Student: The target is an IDEAL domain-containing protein from Paenibacillus.

Target sequence: MHRRQWLAAYEKLVLLSDEYSRRIATCKEIIEVVIGGVYRSQVNWHQETLSEIIAAILDIQYSLELKLRLIEAEKAFLARLIDRNSDNH

Starting nanobody, numbered sequentially along the chain: QVQLQESGGGLVQAGSSLRLACAATGSNFNIIVMGWYRQAPGKQRGMVAIIASSGYARYADSVKGRFTISRDNAKNTVYLQMNSLKPEDTATYYCHALVWDEDRPPRGAGEYWGQGTQVTVSS

Predicted starting complex, target first:
Amino acid sequence: MHRRQWLAAYEKLVLLSDEYSRRIATCKEIIEVVIGGVYRSQVNWHQETLSEIIAAILDIQYSLELKLRLIEAEKAFLARLIDRNSDNH
Amino acid sequence: QVQLQESGGGLVQAGSSLRLACAATGSNFNIIVMGWYRQAPGKQRGMVAIIASSGYARYADSVKGRFTISRDNAKNTVYLQMNSLKPEDTATYYCHALVWDEDRPPRGAGEYWGQGTQVTVSS
């Protein structure tokens, strides 16, 4: 594979990993906002519904985290290929 | 403050079953979500199953159809029934709970982890 093609693929993966990181951060932030609202509120929240919503968000967050790990592994592999070929003649 | 205690791990042959249990103890707390996570040596911890207080459950794709999570709300205990075990299921299994703790300052949700129980599946 040509070195320029590896660099282009790496840059696409950087953008993709940034996107997944933002999506994961959104999941974490929403969980904190919901829990903080329950703590500060005098409203009697339906606890089973709250629990189901949090579980659903955690499931989404886990799925995104798994995909991010795969993206980061591919980035690391390409980085090694690029570095190995930076010493080419 | 909440404490989580796992039990039920062990060494079994492929195709066997195990049942893990995790009991949450403490005062003035309500479980929001409980779950099981696992970590093999050299790998990052990954979700296995999570369960809401209603019994609503979600599973990692790798364990769907083989593992079942359940809970006993009266005992604040979650169970993981693991059937058709494979060598790739070998890991330390950690109980996780997101808990609303009235006594914790600031009052609100706390994230708690057990110390882990080893599951080893030989071929």

All structures and binding effects here are computed, not measured.

Should Y56F/R107E in the nanobody be considered a predicted gain of binding?

Tutor: No, it is predicted to be neutral. In CDR2, Tyr56 rests against the target's Glu52 and Ala55, while Phe56 keeps only Glu52. Position 107, in CDR3, has no lasting contact with either charge. The starting design remains the current lead.

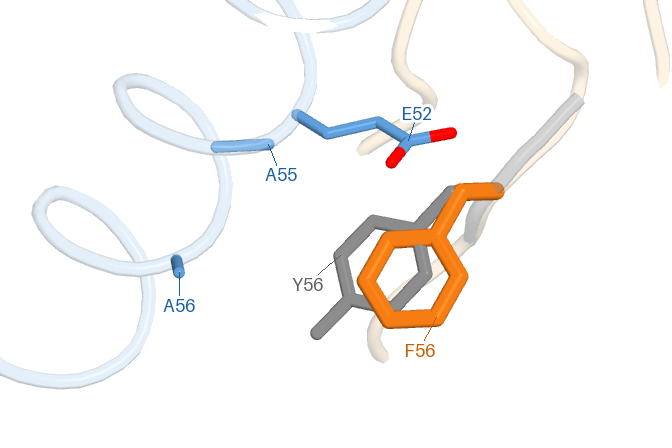
Y56F near target Glu52 and Ala55, with the old side chain gray, the new one orange and target residues blue. Only one of the repeated predictions is pictured each time, with dashes for its possible hydrogen bonds; the description keeps to bonds found in a majority of the models.

Student: Does Y56F alone strengthen predicted binding?

Tutor: No, it stays about the same, so the swap is dropped. Phe56 lies against the target's Glu52 and Ala55 just as tyrosine does, suggesting that the hydroxyl adds little.

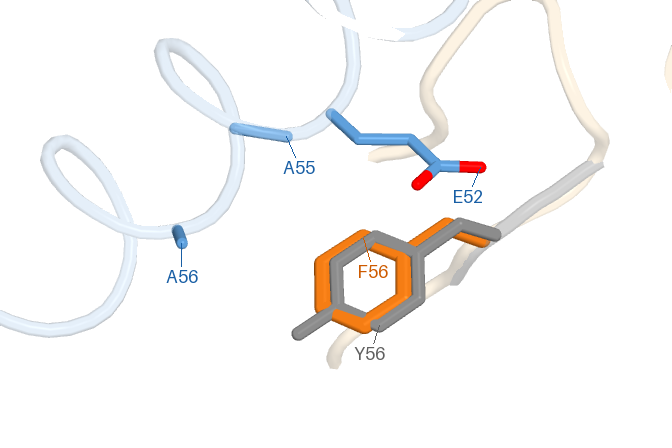
Y56F beside target Glu52, Ala55 and Ala56.

Student: Does R58G/R107M damage the interface?

Tutor: Yes, predicted binding suffers badly, and no reliable bound arrangement emerges. Arg58 in CDR2 forms a salt bridge with the target's Asp59, which glycine cannot do. Since Arg107 has no steady partner, the missing bridge is the likelier cause, though the swaps are not separated.

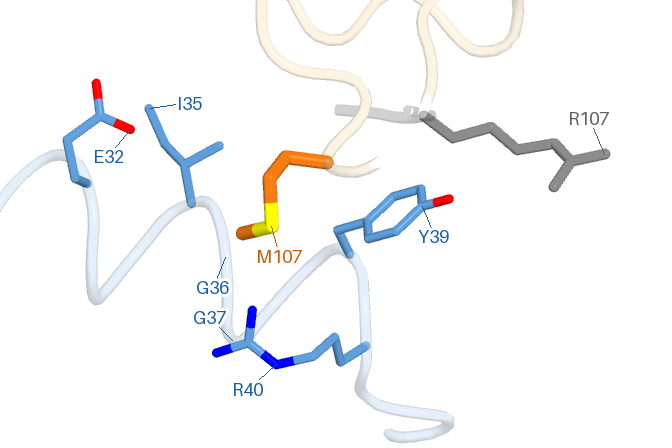
R107M overlaid on the earlier pose, near target Ile35, Tyr39 and Arg40.

Student: Does V33L/S54T qualify as an improvement?

Tutor: It doesn't; predicted binding falls sharply, and the nanobody's placement becomes uncertain. Val33 in CDR1 sits against the target's Ile54, Ala55 and Leu58, while Ser54 in CDR2 hydrogen-bonds to its Glu52. Both replacements are bulkier, so either might crowd a close fit.

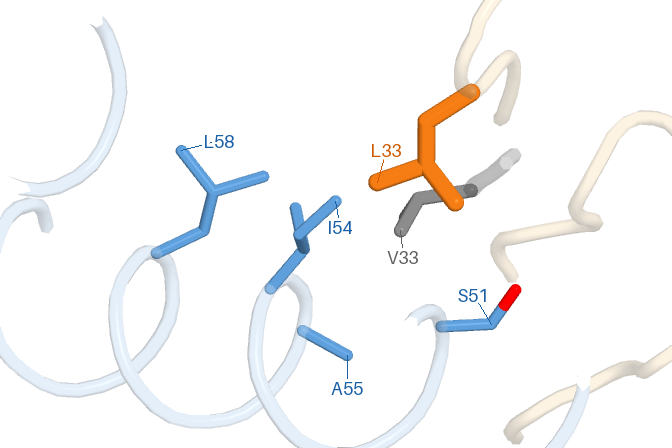
V33L among target Ser51, Ile54, Ala55 and Leu58.

Student: Should A52V/L98N count as a gain?

Tutor: No, it is predicted to lose heavily, with no dependable docking. Ala52 in CDR2 lies against the target's Ser51 and Glu52, where valine may not fit. Leu98 in CDR3 touches the target's Ile35, a greasy partner for polar asparagine. Either swap could be responsible.

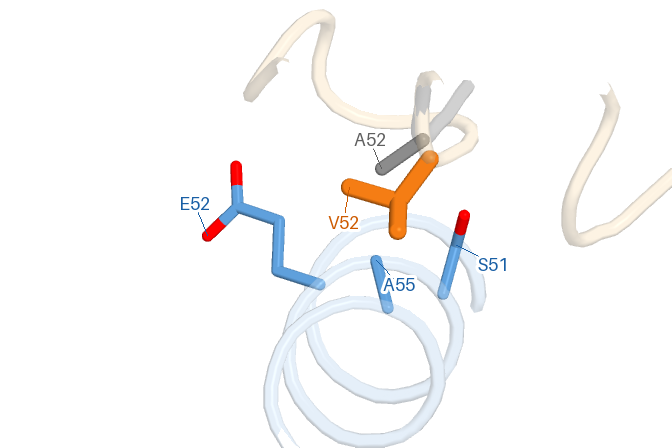
A52V overlaid on the earlier pose, near target Ser51, Glu52 and Ala55.

Student: Does N30D/I32W strengthen binding?

Tutor: Yes, predicted binding strengthens, and this becomes the current lead. Both positions are in CDR1, and 30 has no steady contact before or after. Ile32 touches the target's Ile54 and makes a backbone hydrogen bond to its Ser51, whereas Trp32 only grazes Ser51.

The gains appear next door. The nanobody's Ile31 now makes a backbone bond to Ser51 and leans on the target's Gln47, while Val33 trades the target's Leu58 for Ser51. The loop may be settling more favorably, but neither swap can take the credit alone.

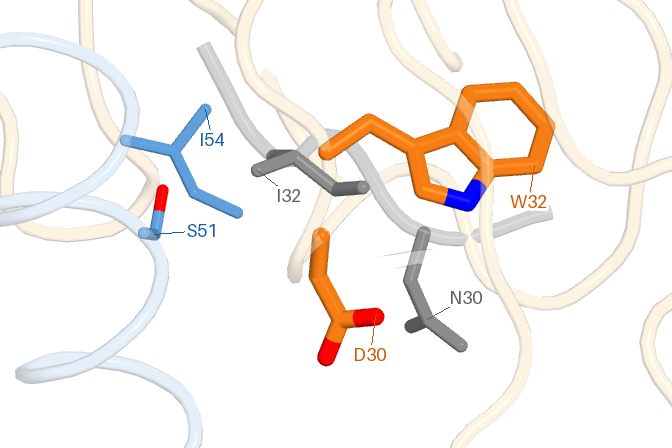
I32W and N30D, with target Ser51 and Ile54.

Student: Does W100L harm the interface?

Tutor: Yes, predicted binding suffers greatly. In the current lead, Trp100 of CDR3 nestles among the target's Ile35, Val38, Leu50, Ser51 and Ile54 and hydrogen-bonds to Gln47. Leucine merely brushes Gln47, and the nanobody's Ile31 also loses its bond to Ser51. Hydrophobicity alone seems insufficient here: leucine lacks both the broad ring and its hydrogen-bond donor.

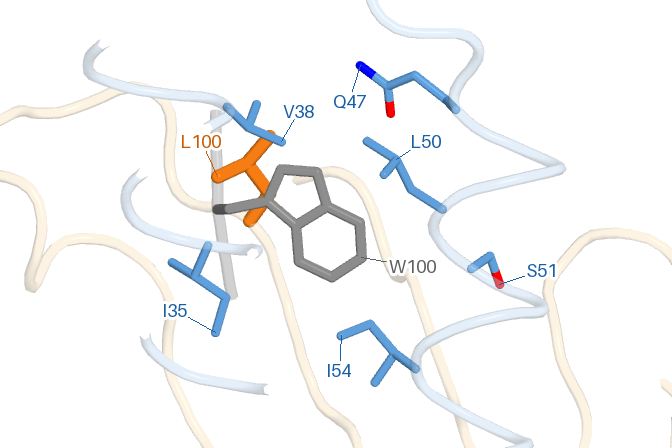
W100L among target Ile35, Val38, Gln47, Leu50, Ser51 and Ile54.

Student: If I keep only mutants that improve binding, does D30N/E111Q qualify?

Tutor: It doesn't; predicted binding drops steeply, leaving no trustworthy pose. Neither Asp30 in CDR1 nor Glu111 in CDR3 steadily touches the target, so contacts don't explain this. Both swaps remove a negative charge, which might matter indirectly.

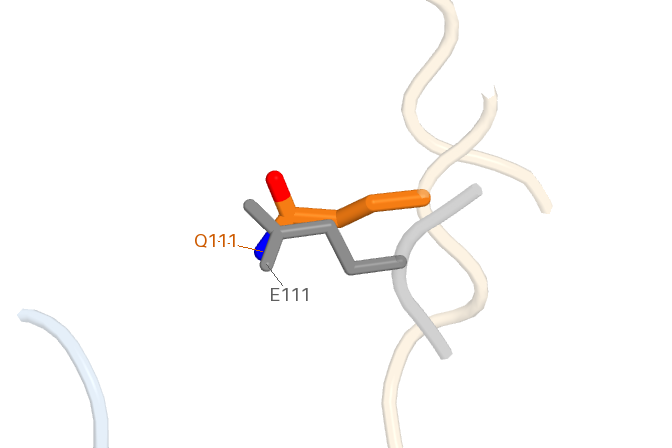
E111Q, with no target residue close enough to be drawn.

Student: Is S54N a gain-of-binding mutant?

Tutor: No, its predicted effect is neutral, and the current lead stands. Asparagine preserves serine's hydrogen bond to the target's Glu52, though not its close packing there. Either small polar side chain seems acceptable.

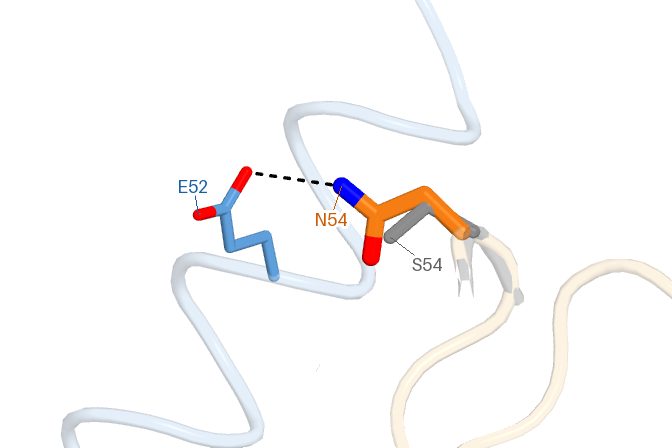
S54N beside target Glu52.

Student: Does W32R/R104H make binding stronger?

Tutor: No, it is predicted to get much weaker, with no well-defined complex. Trp32 only skims the target's Ser51, and Arg104 in CDR3 only skims its Tyr39. Such light contacts hardly account for the loss, although a change in loop shape could.

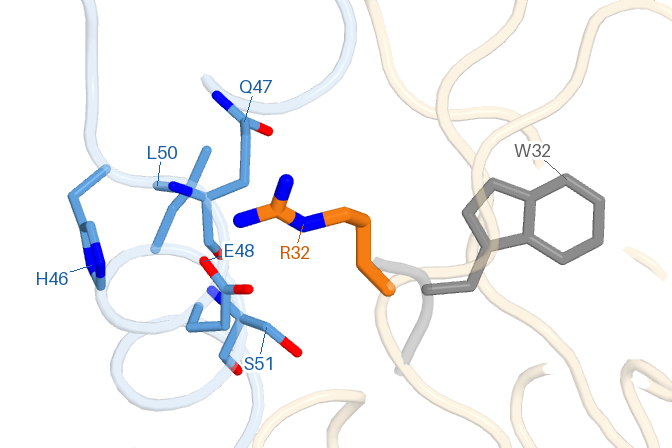
W32R overlaid on the earlier pose, near target Gln47, Glu48 and Ser51.

Student: Can you tell me whether R58Q/R104F damages the interface?

Tutor: Yes, binding is expected to suffer severely, and the pose becomes unreliable. Glutamine is polar but uncharged, so it cannot keep Arg58's salt bridge to the target's Asp59. That echoes the glycine mutant, but Arg104, at the edge of the target's Tyr39, changes too and may share the blame.

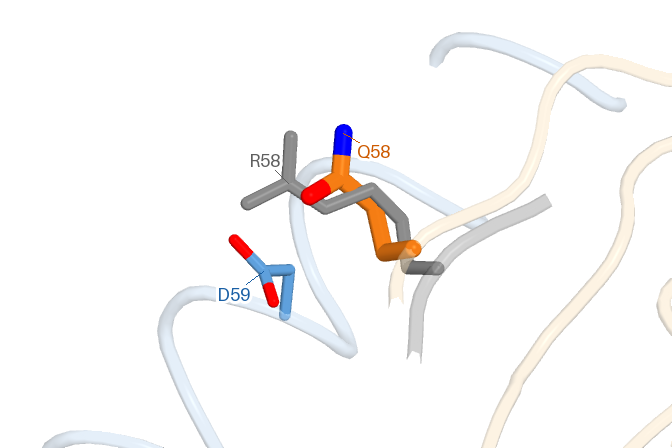
R58Q beside target Asp59.

Student: Would W100F/R104P make the cut?

Tutor: It wouldn't; predicted binding goes far down, without a credible bound position. Phenylalanine is aromatic, but it covers less of the target's hydrophobic patch than Trp100 and cannot donate a hydrogen bond to Gln47. Proline at 104 could also distort CDR3, so phenylalanine's own effect is uncertain.

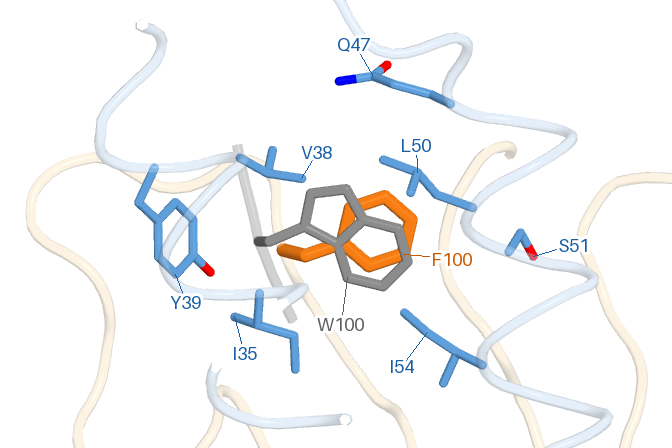
W100F among target Ile35, Val38, Gln47, Leu50 and Ile54.

Student: Should L98V be considered a gain?

Tutor: Yes, it gains predicted binding and becomes the current lead. Leu98 by now contacts the target's Ile31 and Leu58, whereas Val98 meets Ile35 and Ile54, which also cradle the nanobody's Trp100. Ala109 in CDR3 regains the target's Ile35, though Pro106 leaves its Tyr39. The shorter, still hydrophobic side chain probably lets the loop fit this patch more snugly.

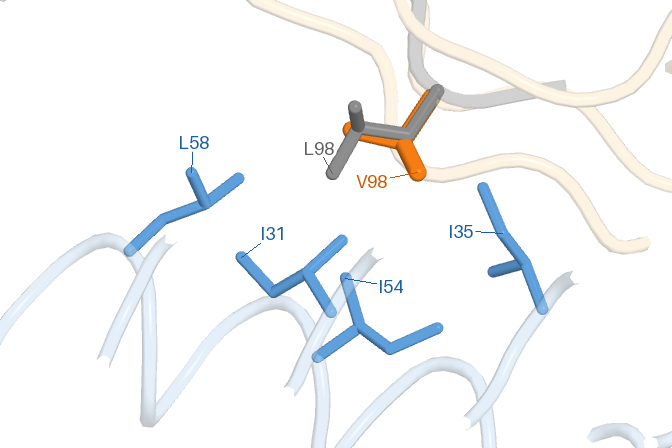
L98V among target Ile31, Ile35, Ile54 and Leu58.

Student: Does I50T strengthen binding?

Tutor: No, predicted binding gets weaker. Ile50 in CDR2 presses against the target's Ala55 and Leu58, while the smaller, more polar threonine holds neither. The nanobody's Arg58 picks up Ala55 but loses its salt bridge to Asp59, and Ala109 slips off Ile35. Isoleucine's nonpolar bulk may therefore help position other contacts as well.

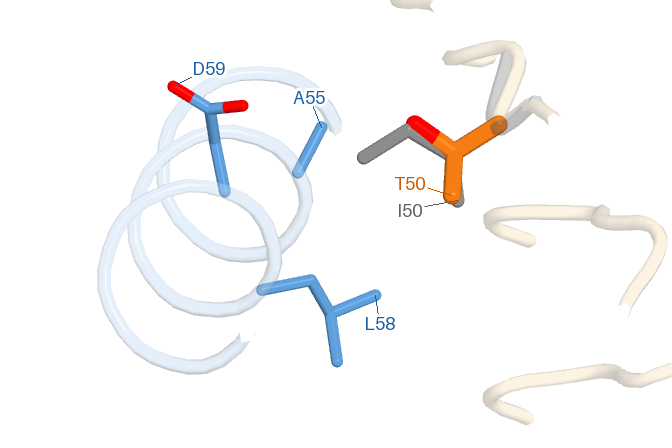
I50T near target Ala55, Leu58 and Asp59.

Student: Does Y56D/E102Y hurt the interface?

Tutor: No, predicted binding benefits, making this the current lead. Tyr56 has only a glancing contact with the target's Glu52 at this stage, and Asp56 has no steady one, so little is given up. In CDR3, Tyr102 lies against the target's Gln47 as Glu102 did, and Pro106 returns to Tyr39. The ring may offer Gln47 a broader surface, but the swaps' separate contributions are unknown.

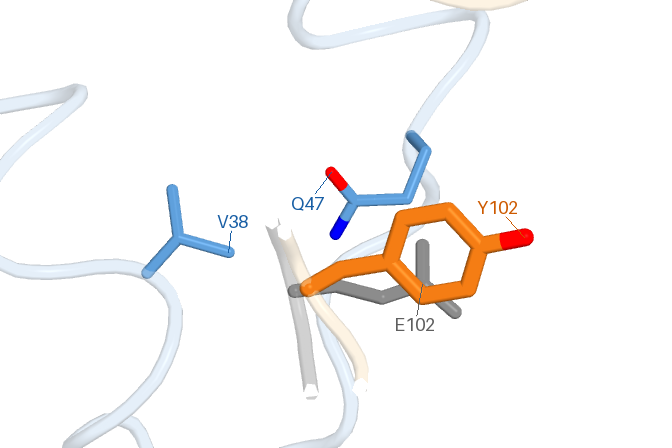
E102Y near target Val38 and Gln47.

Student: Does S54G qualify as an improvement?

Tutor: It doesn't; predicted binding is flat, so serine stays. Glycine gives up the hydrogen bond to the target's Glu52 and scarcely reaches Glu48, which the nanobody's Ser53 now contacts. That bond seems dispensable, or else the neighbor compensates.

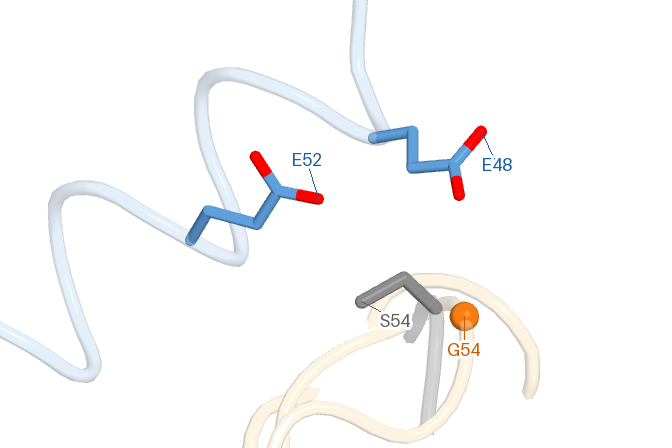
S54G near target Glu48 and Glu52.

Student: Is I31T/P105V a gain in binding?

Tutor: No, it brings a large predicted loss. The nanobody's Ile31 leans on the target's Gln47 and bonds through its backbone to Ser51, while Thr31 just grazes both. In CDR3, Pro105 rests on the target's Tyr39, but Val105 does not. Pro106 lets go too, although Asp101 moves in. Proline's rigidity may hold the loop against that ring, but either swap could drive the loss.

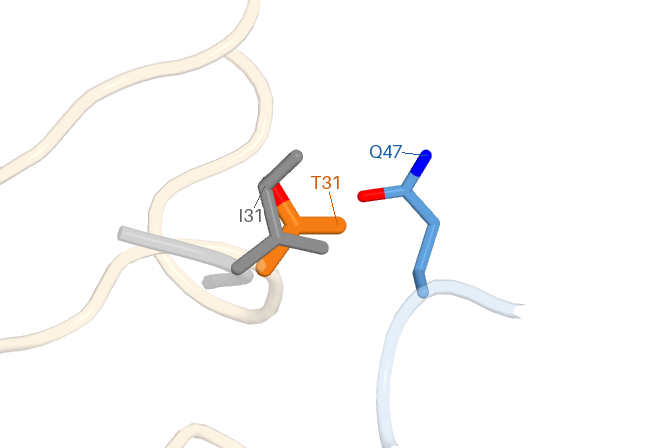
I31T beside target Gln47.

Student: Does W100S/R104V strengthen binding?

Tutor: No, predicted binding gets far weaker, and no convincing pose remains. Small, polar serine cannot cover the target's hydrophobic patch as Trp100 does. Arg104's faint contact with the target's Tyr39 is also at stake, but the leucine mutant suggests that losing tryptophan would be enough.

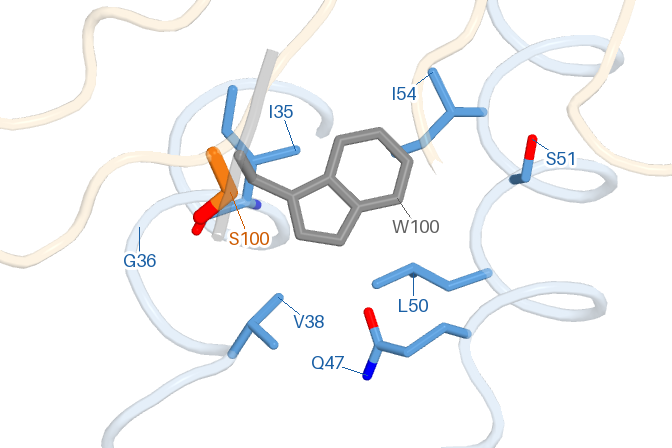
W100S overlaid on the earlier pose, among target Ile35, Val38, Gln47, Leu50 and Ile54.

Student: Which design comes out best overall?

Tutor: The one carrying N30D/I32W/Y56D/L98V/E102Y. It is predicted to bind far better than the starting nanobody, with a confidently modelled interface.

Final sequence: QVQLQESGGGLVQAGSSLRLACAATGSNFDIWVMGWYRQAPGKQRGMVAIIASSGDARYADSVKGRFTISRDNAKNTVYLQMNSLKPEDTATYYCHAVVWDYDRPPRGAGEYWGQGTQVTVSS

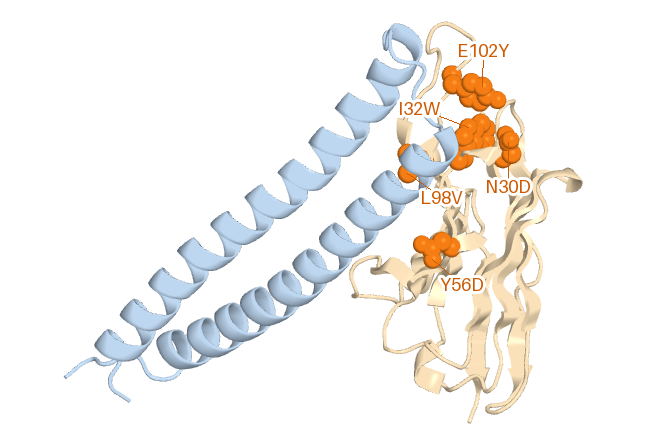
The whole final complex, with the target pale blue, the nanobody pale orange and side chains that differ from the start as orange spheres.

Student: What does this target want from a binder?

Tutor: The predictions favor close hydrophobic packing on its helices, bordered by polar contacts. Above all, they favor the nanobody's Trp100, covering the target's Ile35, Val38, Leu50 and Ile54 and bonding to Gln47. Beside it, valine suits position 98 better than leucine. Nonpolar Val33 and Ile50 meet the target's Ala55, and Arg58 supplies a positive charge for its Asp59.

Around that core, the favored design has backbone bonds from Ile31 and Ser53 to the target's Ser51, Tyr102 against Gln47, and Pro105 and Pro106 against Tyr39. Its framework helps too, with Arg45 and Met47 meeting the target's Arg69 and Tyr62 respectively. Position 54 accepts serine, asparagine or glycine, and 56 does not appear to need a ring.

The predictions argue against shrinking Trp100 or putting threonine at 50. On evidence from paired swaps only, they also discourage neutralizing Arg58, enlarging Val33 or Ala52, making 31 or 98 polar, and replacing Pro105. Even Asp30, Trp32, Arg104 and Glu111 deserve caution, since mutants replacing them fare poorly despite how little these residues touch the target.